# Design review: a nanobody against a UPF0033 domain-containing protein

Target, a UPF0033 domain-containing protein: MTHHLQVLGYVCPFPVVEAEKAMANLAPGDELVIDFDCTQATESLPRWAMQHGYRVTAFEQTGDAQWRIRIQKAS

Starting nanobody, numbered sequentially along the chain: EVQLVESGGGLVQAGGSLRLFCAASGFTSSIRFTAWLRQAPGKRREWVAMILSSGFTLYADSVKDRFTISRDNAKNTVSLQMNSLKPEDTAIYFCAALAEVTGRGSPAFAHWGQGTQVTVSS

Computed backbone of the complex, before any changes:
């Protein structure tokens, strides 16, 4: 299952907070897609995923100062 | 409800170090993360450091590599080690926690301590 998290407009520490909340509700193998515009989260979201053993399956810039990352919950 | 109490503030010379403590009590199982914020005179409260329930840490760029947030589960405390302090770090430091956020825009902290003063003299 693919779940979408929209955190555009969130100040920099909170995209990771919301990602952790959302991932806790997912089953192993599910994918979380996150849209964010906090530049710090371009570093913190991949680092957070790696520390939890999640897999970053895509990471792209979708606009001026706007990004999308896809993270799969490990099975 | 969750209660937060800060301690460890004081006066320190530039280049010095200080360690702040945040003791949590009450219904702490609802806490998703604990953060330190600070407010200098005449400025808005700003986020400084955060530790999530998973142990993941985040820092504001202005304090990265100088401050370290950590959690002691045995003492039910979160601490902030502040090294290489600068006069611009002078502020009231608040411990805050967020349990749930509802509504639009930036999330808000739901529980706050009363703050502890840190003064860095040049």

All structures and binding effects here were computed, and experiments would be needed to confirm them.

## CDR1 and CDR3 around target Phe14

Candidate 1 made the swaps F33V/P107M in the starting nanobody. Binder Phe33 in CDR1 had rested against target Phe14 and Val17, and Pro107 in CDR3 against target Tyr10 and Phe14. Predicted binding was about the same, so the starting design remained the template, the best design so far and the basis for each new candidate. Val33 kept only the Val17 contact, and Met107 made no lasting contact, suggesting that some packing here was dispensable.

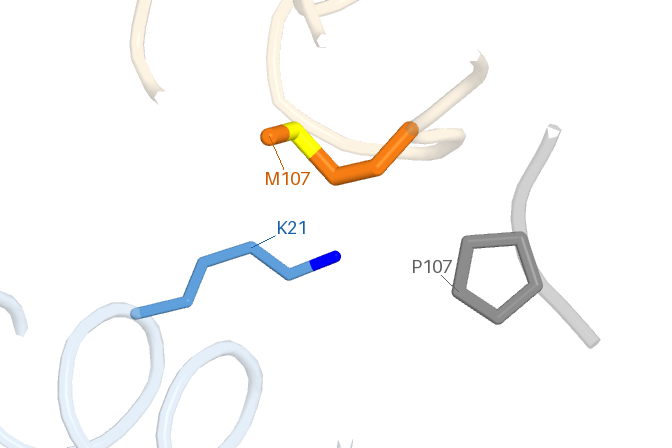
P107M near target Lys21, with the old side chain in gray, the new one in orange and the target in blue. Each close-up shows one of several predicted models, with close polar atoms joined by dashes; the description keeps to bonds found in a majority of the models.

Candidate 2 carried G105I/F109Y in CDR3, where Gly105 had grazed target Tyr10 and Phe109 had lain against target Phe14. It ranked lower than the template. No reliable bound arrangement emerged, so neither swap could be singled out.

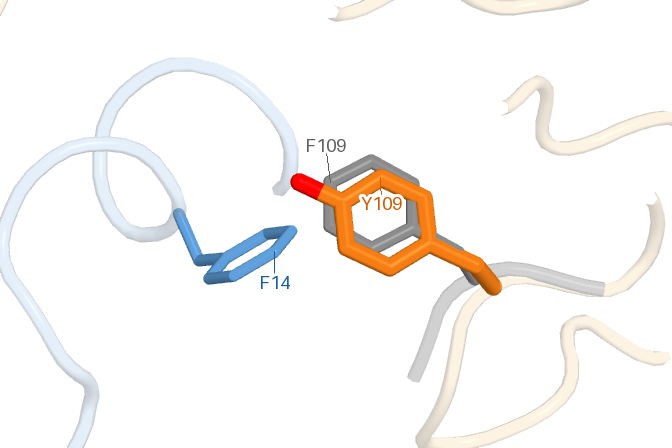
F109Y beside target Phe14.

## CDR2 and neighboring loops along the target helices

Candidate 3 combined F33L/L52F. Binder Phe33 had contacted target Phe14 and Val17, while Leu52 in CDR2 had leaned on target Glu20. Predicted binding was weaker, and the nanobody's placement was uncertain. A rigid ring may have fitted poorly in leucine's space, although F33L could also have contributed.

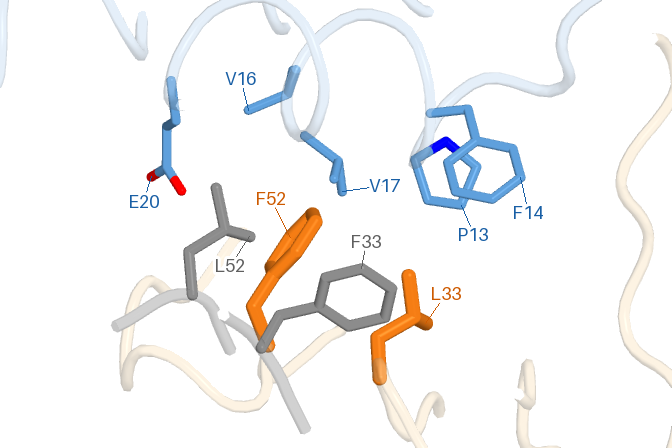
F33L/L52F among target Pro13, Phe14, Val16, Val17 and Glu20.

In candidate 4, L52I/S106T altered the leucine beside target Glu20 and a CDR3 serine that had brushed target Gly9. This was a poorer predicted binder, with no dependable model of its contacts. Both new side chains branch next to the backbone, which may have constrained the loops despite the similar chemistry.

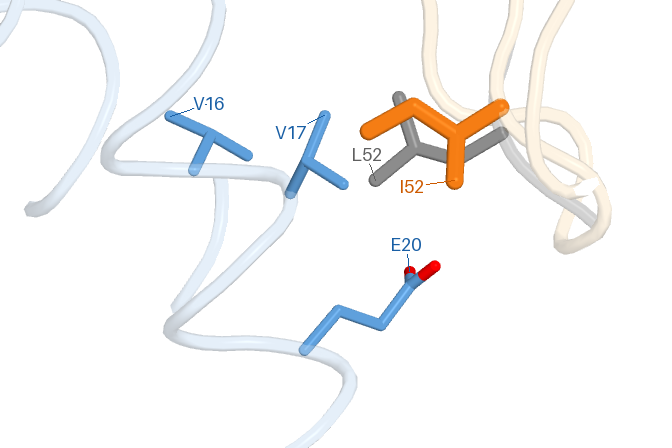
L52I near target Val16, Val17 and Glu20.

Candidate 5 introduced F56W/P107F. Phe56 in CDR2 had nestled among target Val16, Arg47, Trp48 and Gln51, and binder Pro107 had met target Tyr10 and Phe14. The pair was expected to hurt binding. The complex was poorly defined, but tryptophan may have been too large for the space between the helices, or the new CDR3 ring may have interfered.

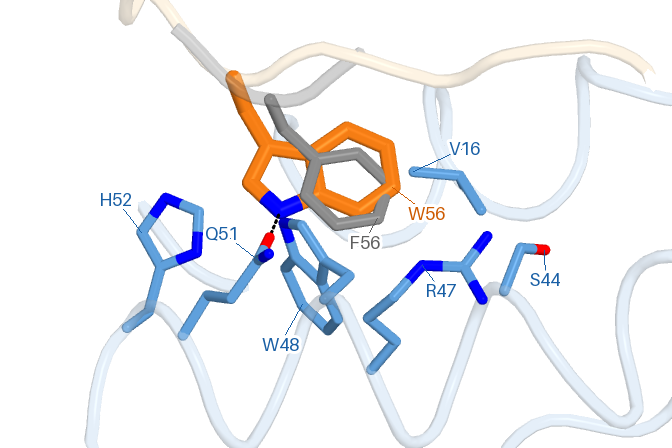
F56W among target Val16, Ser44, Arg47, Trp48, Gln51 and His52.

## The target's Pro13–Phe14 patch and adjoining helix

Candidate 6 made M50L/P107R, replacing a CDR2 methionine on target Pro13 and the proline on target Tyr10 and Phe14. Its rank was essentially unchanged, and the template was kept. Leu50 still met Pro13, Arg107 found no stable partner, and binder Leu58 gained contacts with target Gln40 and Ser44. Leucine seemed able to supply methionine's nonpolar packing, though gains and losses could have canceled.

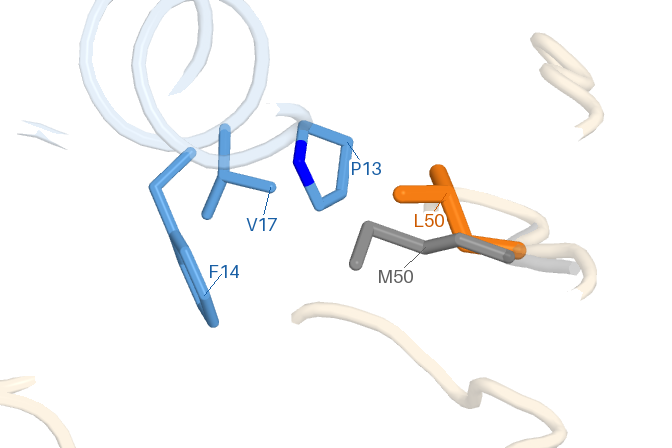
M50L beside target Pro13, Phe14 and Val17.

Candidate 7 placed S106E/F109I in CDR3, where Ser106 had skimmed target Gly9 and Phe109 had met target Phe14. It ranked level with the template and was not adopted. Neither new residue held a contact, and binder Pro107 lost target Tyr10. The ring at 109 therefore appeared nonessential in this setting.

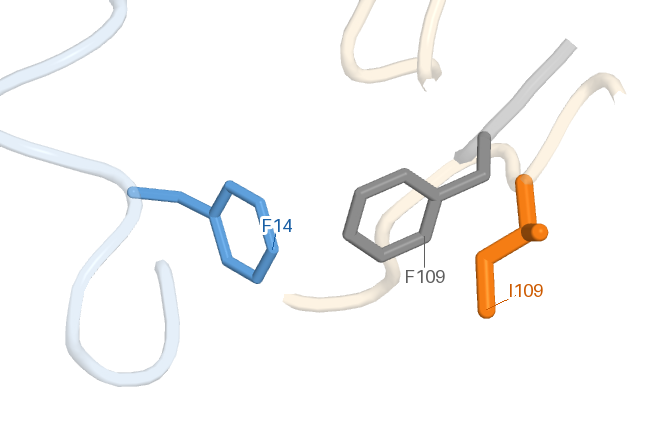
F109I beside target Phe14.

Candidate 8 changed CDR2 with F56Y/Y59D. Phe56 had sat among target Val16, Arg47, Trp48 and Gln51, and Tyr59 had made a backbone hydrogen bond to target Gln40. The nanobody was predicted to bind more weakly and could not be placed reliably. Burying a hydroxyl at 56 may have been costly, or aspartate may have unsettled the backbone at 59.

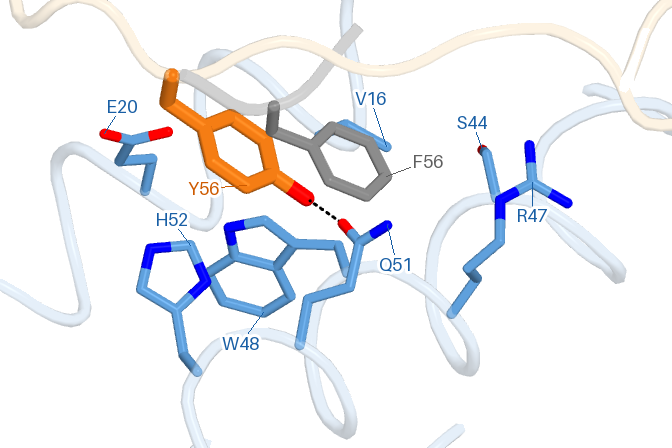
F56Y with target Val16, Glu20, Ser44, Arg47, Trp48, Gln51 and His52.

Candidate 9 carried L98H/F109Y in CDR3. Leu98 had made no consistent target contact, while Phe109 had rested on target Phe14. Predicted binding was stronger, and both swaps entered the template. Tyr109 still met Phe14 and His98 had no regular partner, so the contacts did not explain the gain. F109Y had also appeared in the lower-ranked candidate 2, suggesting that the accompanying swap mattered.

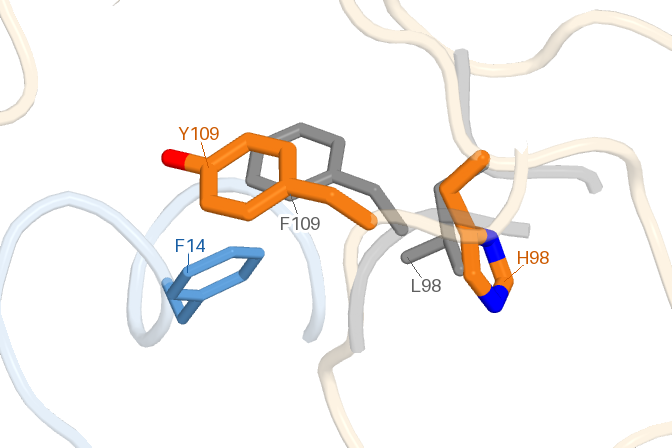
L98H/F109Y with target Phe14.

## CDR2 around target Glu20 and Arg47

Candidate 10 added L52K/T57A to the new template. Binder Leu52 had lain against target Glu20, and Thr57 had formed a backbone hydrogen bond with target Arg47. It ranked far lower, with no trustworthy bound structure. Lysine might in principle pair with Glu20, but any such attraction apparently failed to offset the loss of leucine's shape or threonine's side chain.

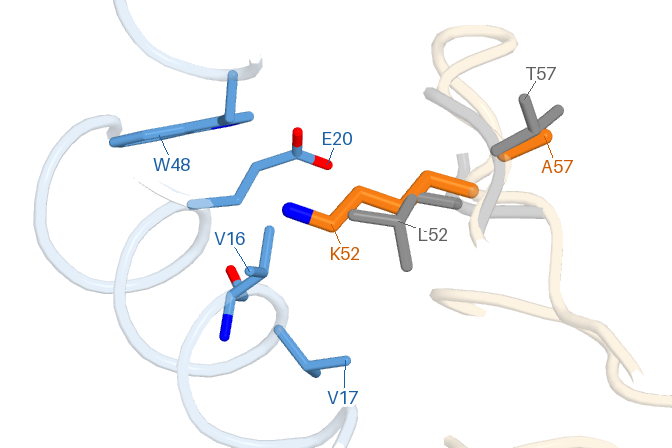
L52K/T57A with target Val16, Val17, Glu20 and Trp48.

Candidate 11 made S54D/L58H in CDR2, where Ser54 had hydrogen-bonded to target Glu20 and Leu58 had covered target Pro13 and Val16. Predicted binding was much weaker, and the new contacts were unresolved. Aspartate could have repelled Glu20, while histidine could have been too polar for leucine's patch.

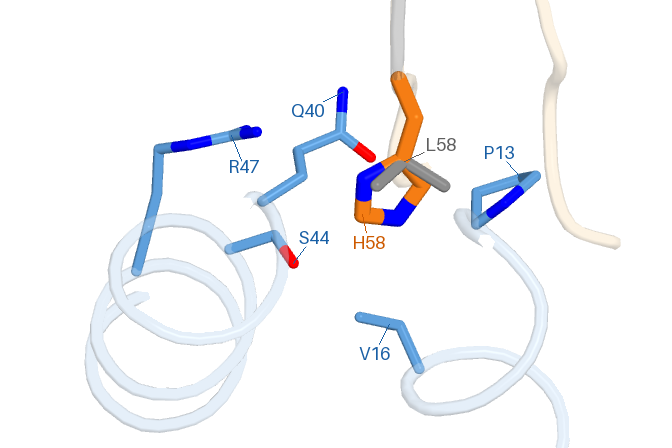
L58H among target Pro13, Val16, Gln40, Ser44 and Arg47.

With L52R/P107Y, candidate 12 replaced the leucine on target Glu20 and the proline on target Tyr10 and Phe14. It was a far poorer predicted binder and lacked a well-defined complex. As with lysine, a positive charge at 52 brought no evident benefit, though Tyr107 may have shared the responsibility.

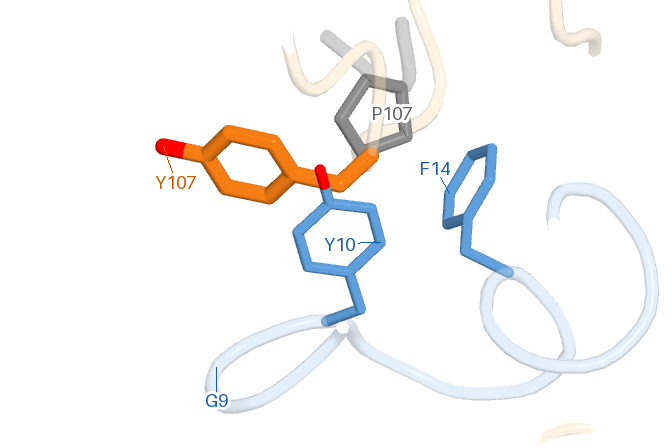
P107Y beside target Gly9, Tyr10 and Phe14.

Candidate 13 introduced L52D/T57K where the binder had packed against target Glu20 and made its backbone bond to target Arg47. These swaps were expected to hurt greatly. No reliable geometry was available, but repulsion between Asp52 and Glu20, or between Lys57 and Arg47, was plausible.

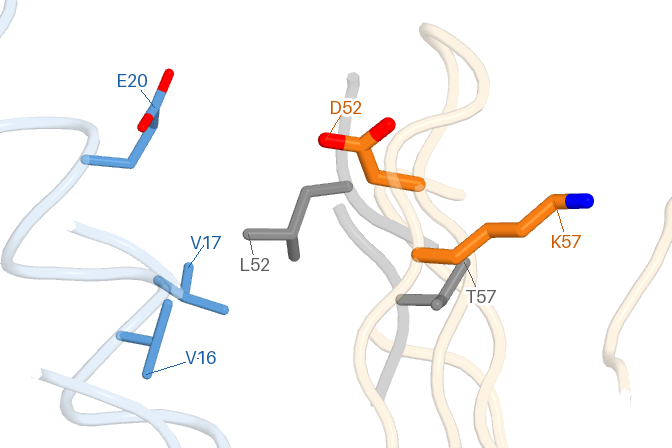
L52D/T57K with target Val16, Val17 and Glu20.

## The target face from Tyr10 to Lys21

Candidate 14 combined F33Y/P107M. Binder Phe33 had touched target Phe14 and Val17, and Pro107 had touched target Tyr10 and Phe14. Predicted binding hardly changed, and the template stayed. Tyr33 preserved both contacts, suggesting room for its hydroxyl. Met107 did not settle against the target, and binder Gly105 lost a backbone hydrogen bond to Tyr10.

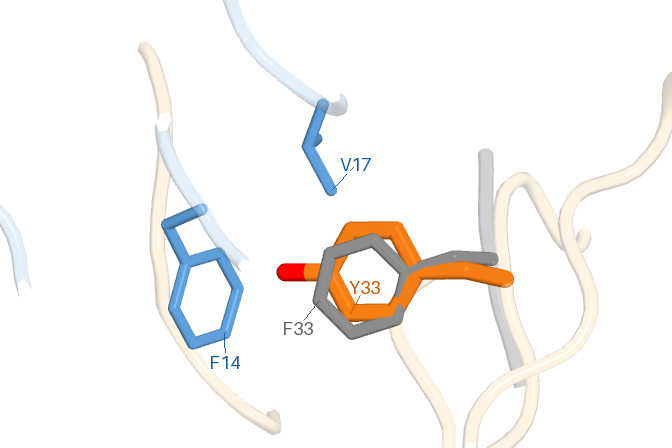
F33Y beside target Phe14 and Val17.

Candidate 15 carried L52Y/T57E, changing the leucine against target Glu20 and the threonine with a backbone bond to target Arg47. It ranked much lower, and its binding position was uncertain. Tyrosine may have crowded position 52, as proposed for phenylalanine, and any attraction of Glu57 to Arg47 was apparently insufficient.

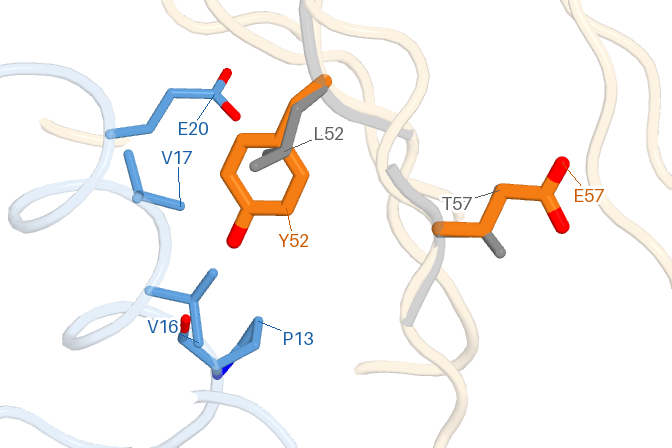
L52Y/T57E with target Pro13, Val16, Val17 and Glu20.

Candidate 16 made F56V/G103D. Binder Phe56 had spanned target Val16, Arg47, Trp48 and Gln51, whereas Gly103 in CDR3 had only just reached target Lys21. It was predicted to bind far more weakly, without a credible bound arrangement. Valine was probably too small to fill the ring's place, although replacing a flexible glycine could also have disturbed CDR3.

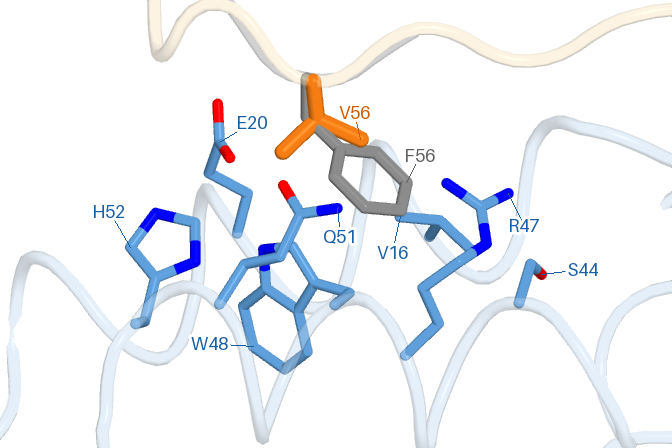
F56V with target Val16, Glu20, Ser44, Arg47, Trp48, Gln51 and His52.

In candidate 17, S54H/P107Y replaced the serine bonded to target Glu20 and the proline against target Tyr10 and Phe14. Predicted binding was again much weaker, and contacts could not be assigned. Histidine may have been too bulky to reproduce serine's bond. However, P107Y was shared with candidate 12 and could have contributed to both losses.

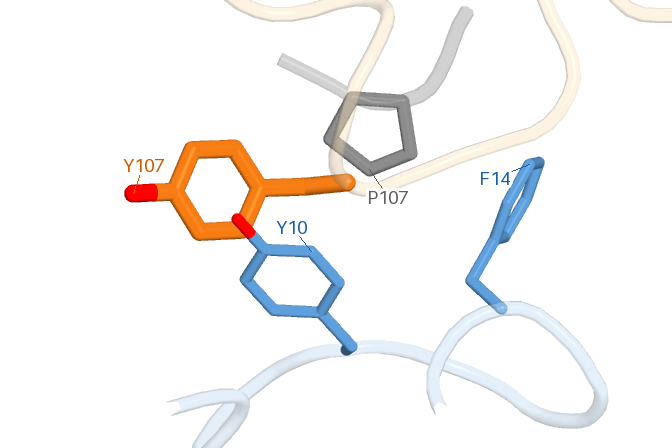
P107Y near target Tyr10 and Phe14.

Candidate 18 introduced F33M/S106N. Binder Phe33 had rested on target Phe14 and Val17, while Ser106 had no persistent contact in this template. The candidate ranked far higher and became the template.

Met33 retained both partners, and Asn106 lightly touched target Tyr10. Elsewhere, binder Trp47, Phe56 and Leu58 gained target Cys12, Ser44 and Gln40, respectively. Binder Met50 lost target Phe14 and Val17, and Leu58 lost target Val16. Flexible methionine may have let the nanobody seat differently while keeping a reach that valine and leucine lacked, but its effect was not separated from that of S106N.

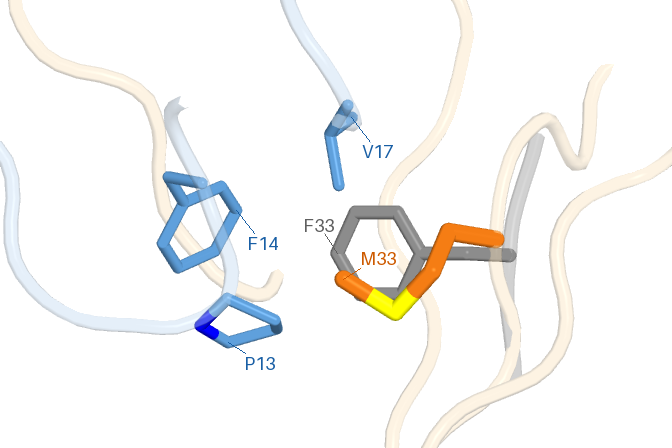
F33M beside target Pro13, Phe14 and Val17.

Candidate 19 added S53K/E100S. Ser53 in CDR2 had grazed target Glu20, and Glu100 in CDR3 had held no regular contact. It was predicted to bind more tightly, and both swaps were kept. Lys53 only brushed Glu20, as Ser100 did target Lys21. Such light contacts explained little, though adding a positive charge near Glu20 and removing a negative one may have improved the overall electrostatic match.

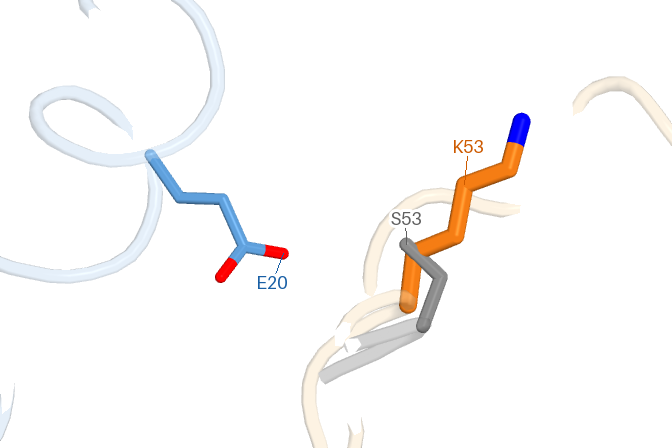
S53K beside target Glu20.

## The whole interface

Candidate 19 was the best design overall. It carried F33M/S53K/L98H/E100S/S106N/F109Y, ranked far higher than the start and had a confidently predicted interface.

Its sequence: EVQLVESGGGLVQAGGSLRLFCAASGFTSSIRMTAWLRQAPGKRREWVAMILKSGFTLYADSVKDRFTISRDNAKNTVSLQMNSLKPEDTAIYFCAAHASVTGRGNPAYAHWGQGTQVTVSS

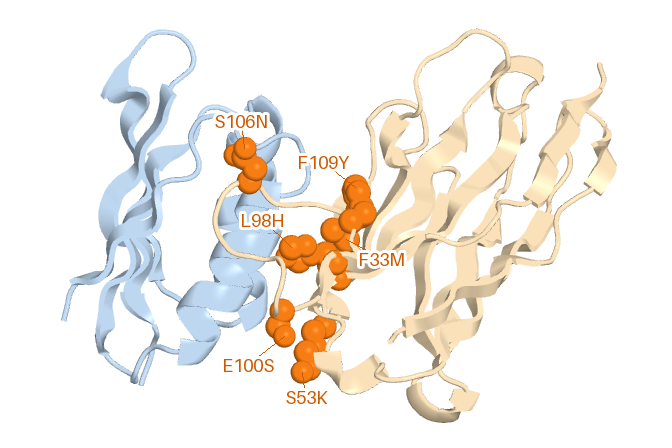
The final complex, with the target in pale blue, the binder in pale orange and the side chains changed from the start as orange spheres.

The predictions favored preserving CDR2's main contacts along the target helices. In the final model, binder Leu52 lay against target Val17 and Glu20, Ser54 hydrogen-bonded to Glu20, and Phe56 fitted among target Val16, Ser44, Arg47 and Trp48. Binder Leu58 met target Pro13, Gln40 and Ser44, while Thr57 and Tyr59 made backbone bonds to target Arg47 and Gln40. The preferred pattern was leucine at 52 and 58, a small hydrogen-bond donor at 54 and a plain phenyl ring at 56. Every candidate that altered any of these six positions ranked lower, although swaps always came in pairs.

Around target Pro13, Phe14 and Val17, the predictions favored nonpolar cover from binder framework residue Trp47, which was never varied, methionine or leucine at 50, and methionine at 33 in company with Asn106. CDR3 allowed more change. His98 and Tyr109 were favored together, and in the final model both met target Phe14, with His98 also touching target Val17 and hydrogen-bonding to Lys21. Binder Gly105 and Pro107 engaged target Tyr10, and the Lys53 and Ser100 pair was expected to help at the rim.

The predictions argued against charged, aromatic or beta-branched residues at binder position 52, acidic or bulky ones at 54, and changes in size or polarity at 56. Aromatic residues at 107 also appeared only in poorer predicted binders, though always alongside a CDR2 swap.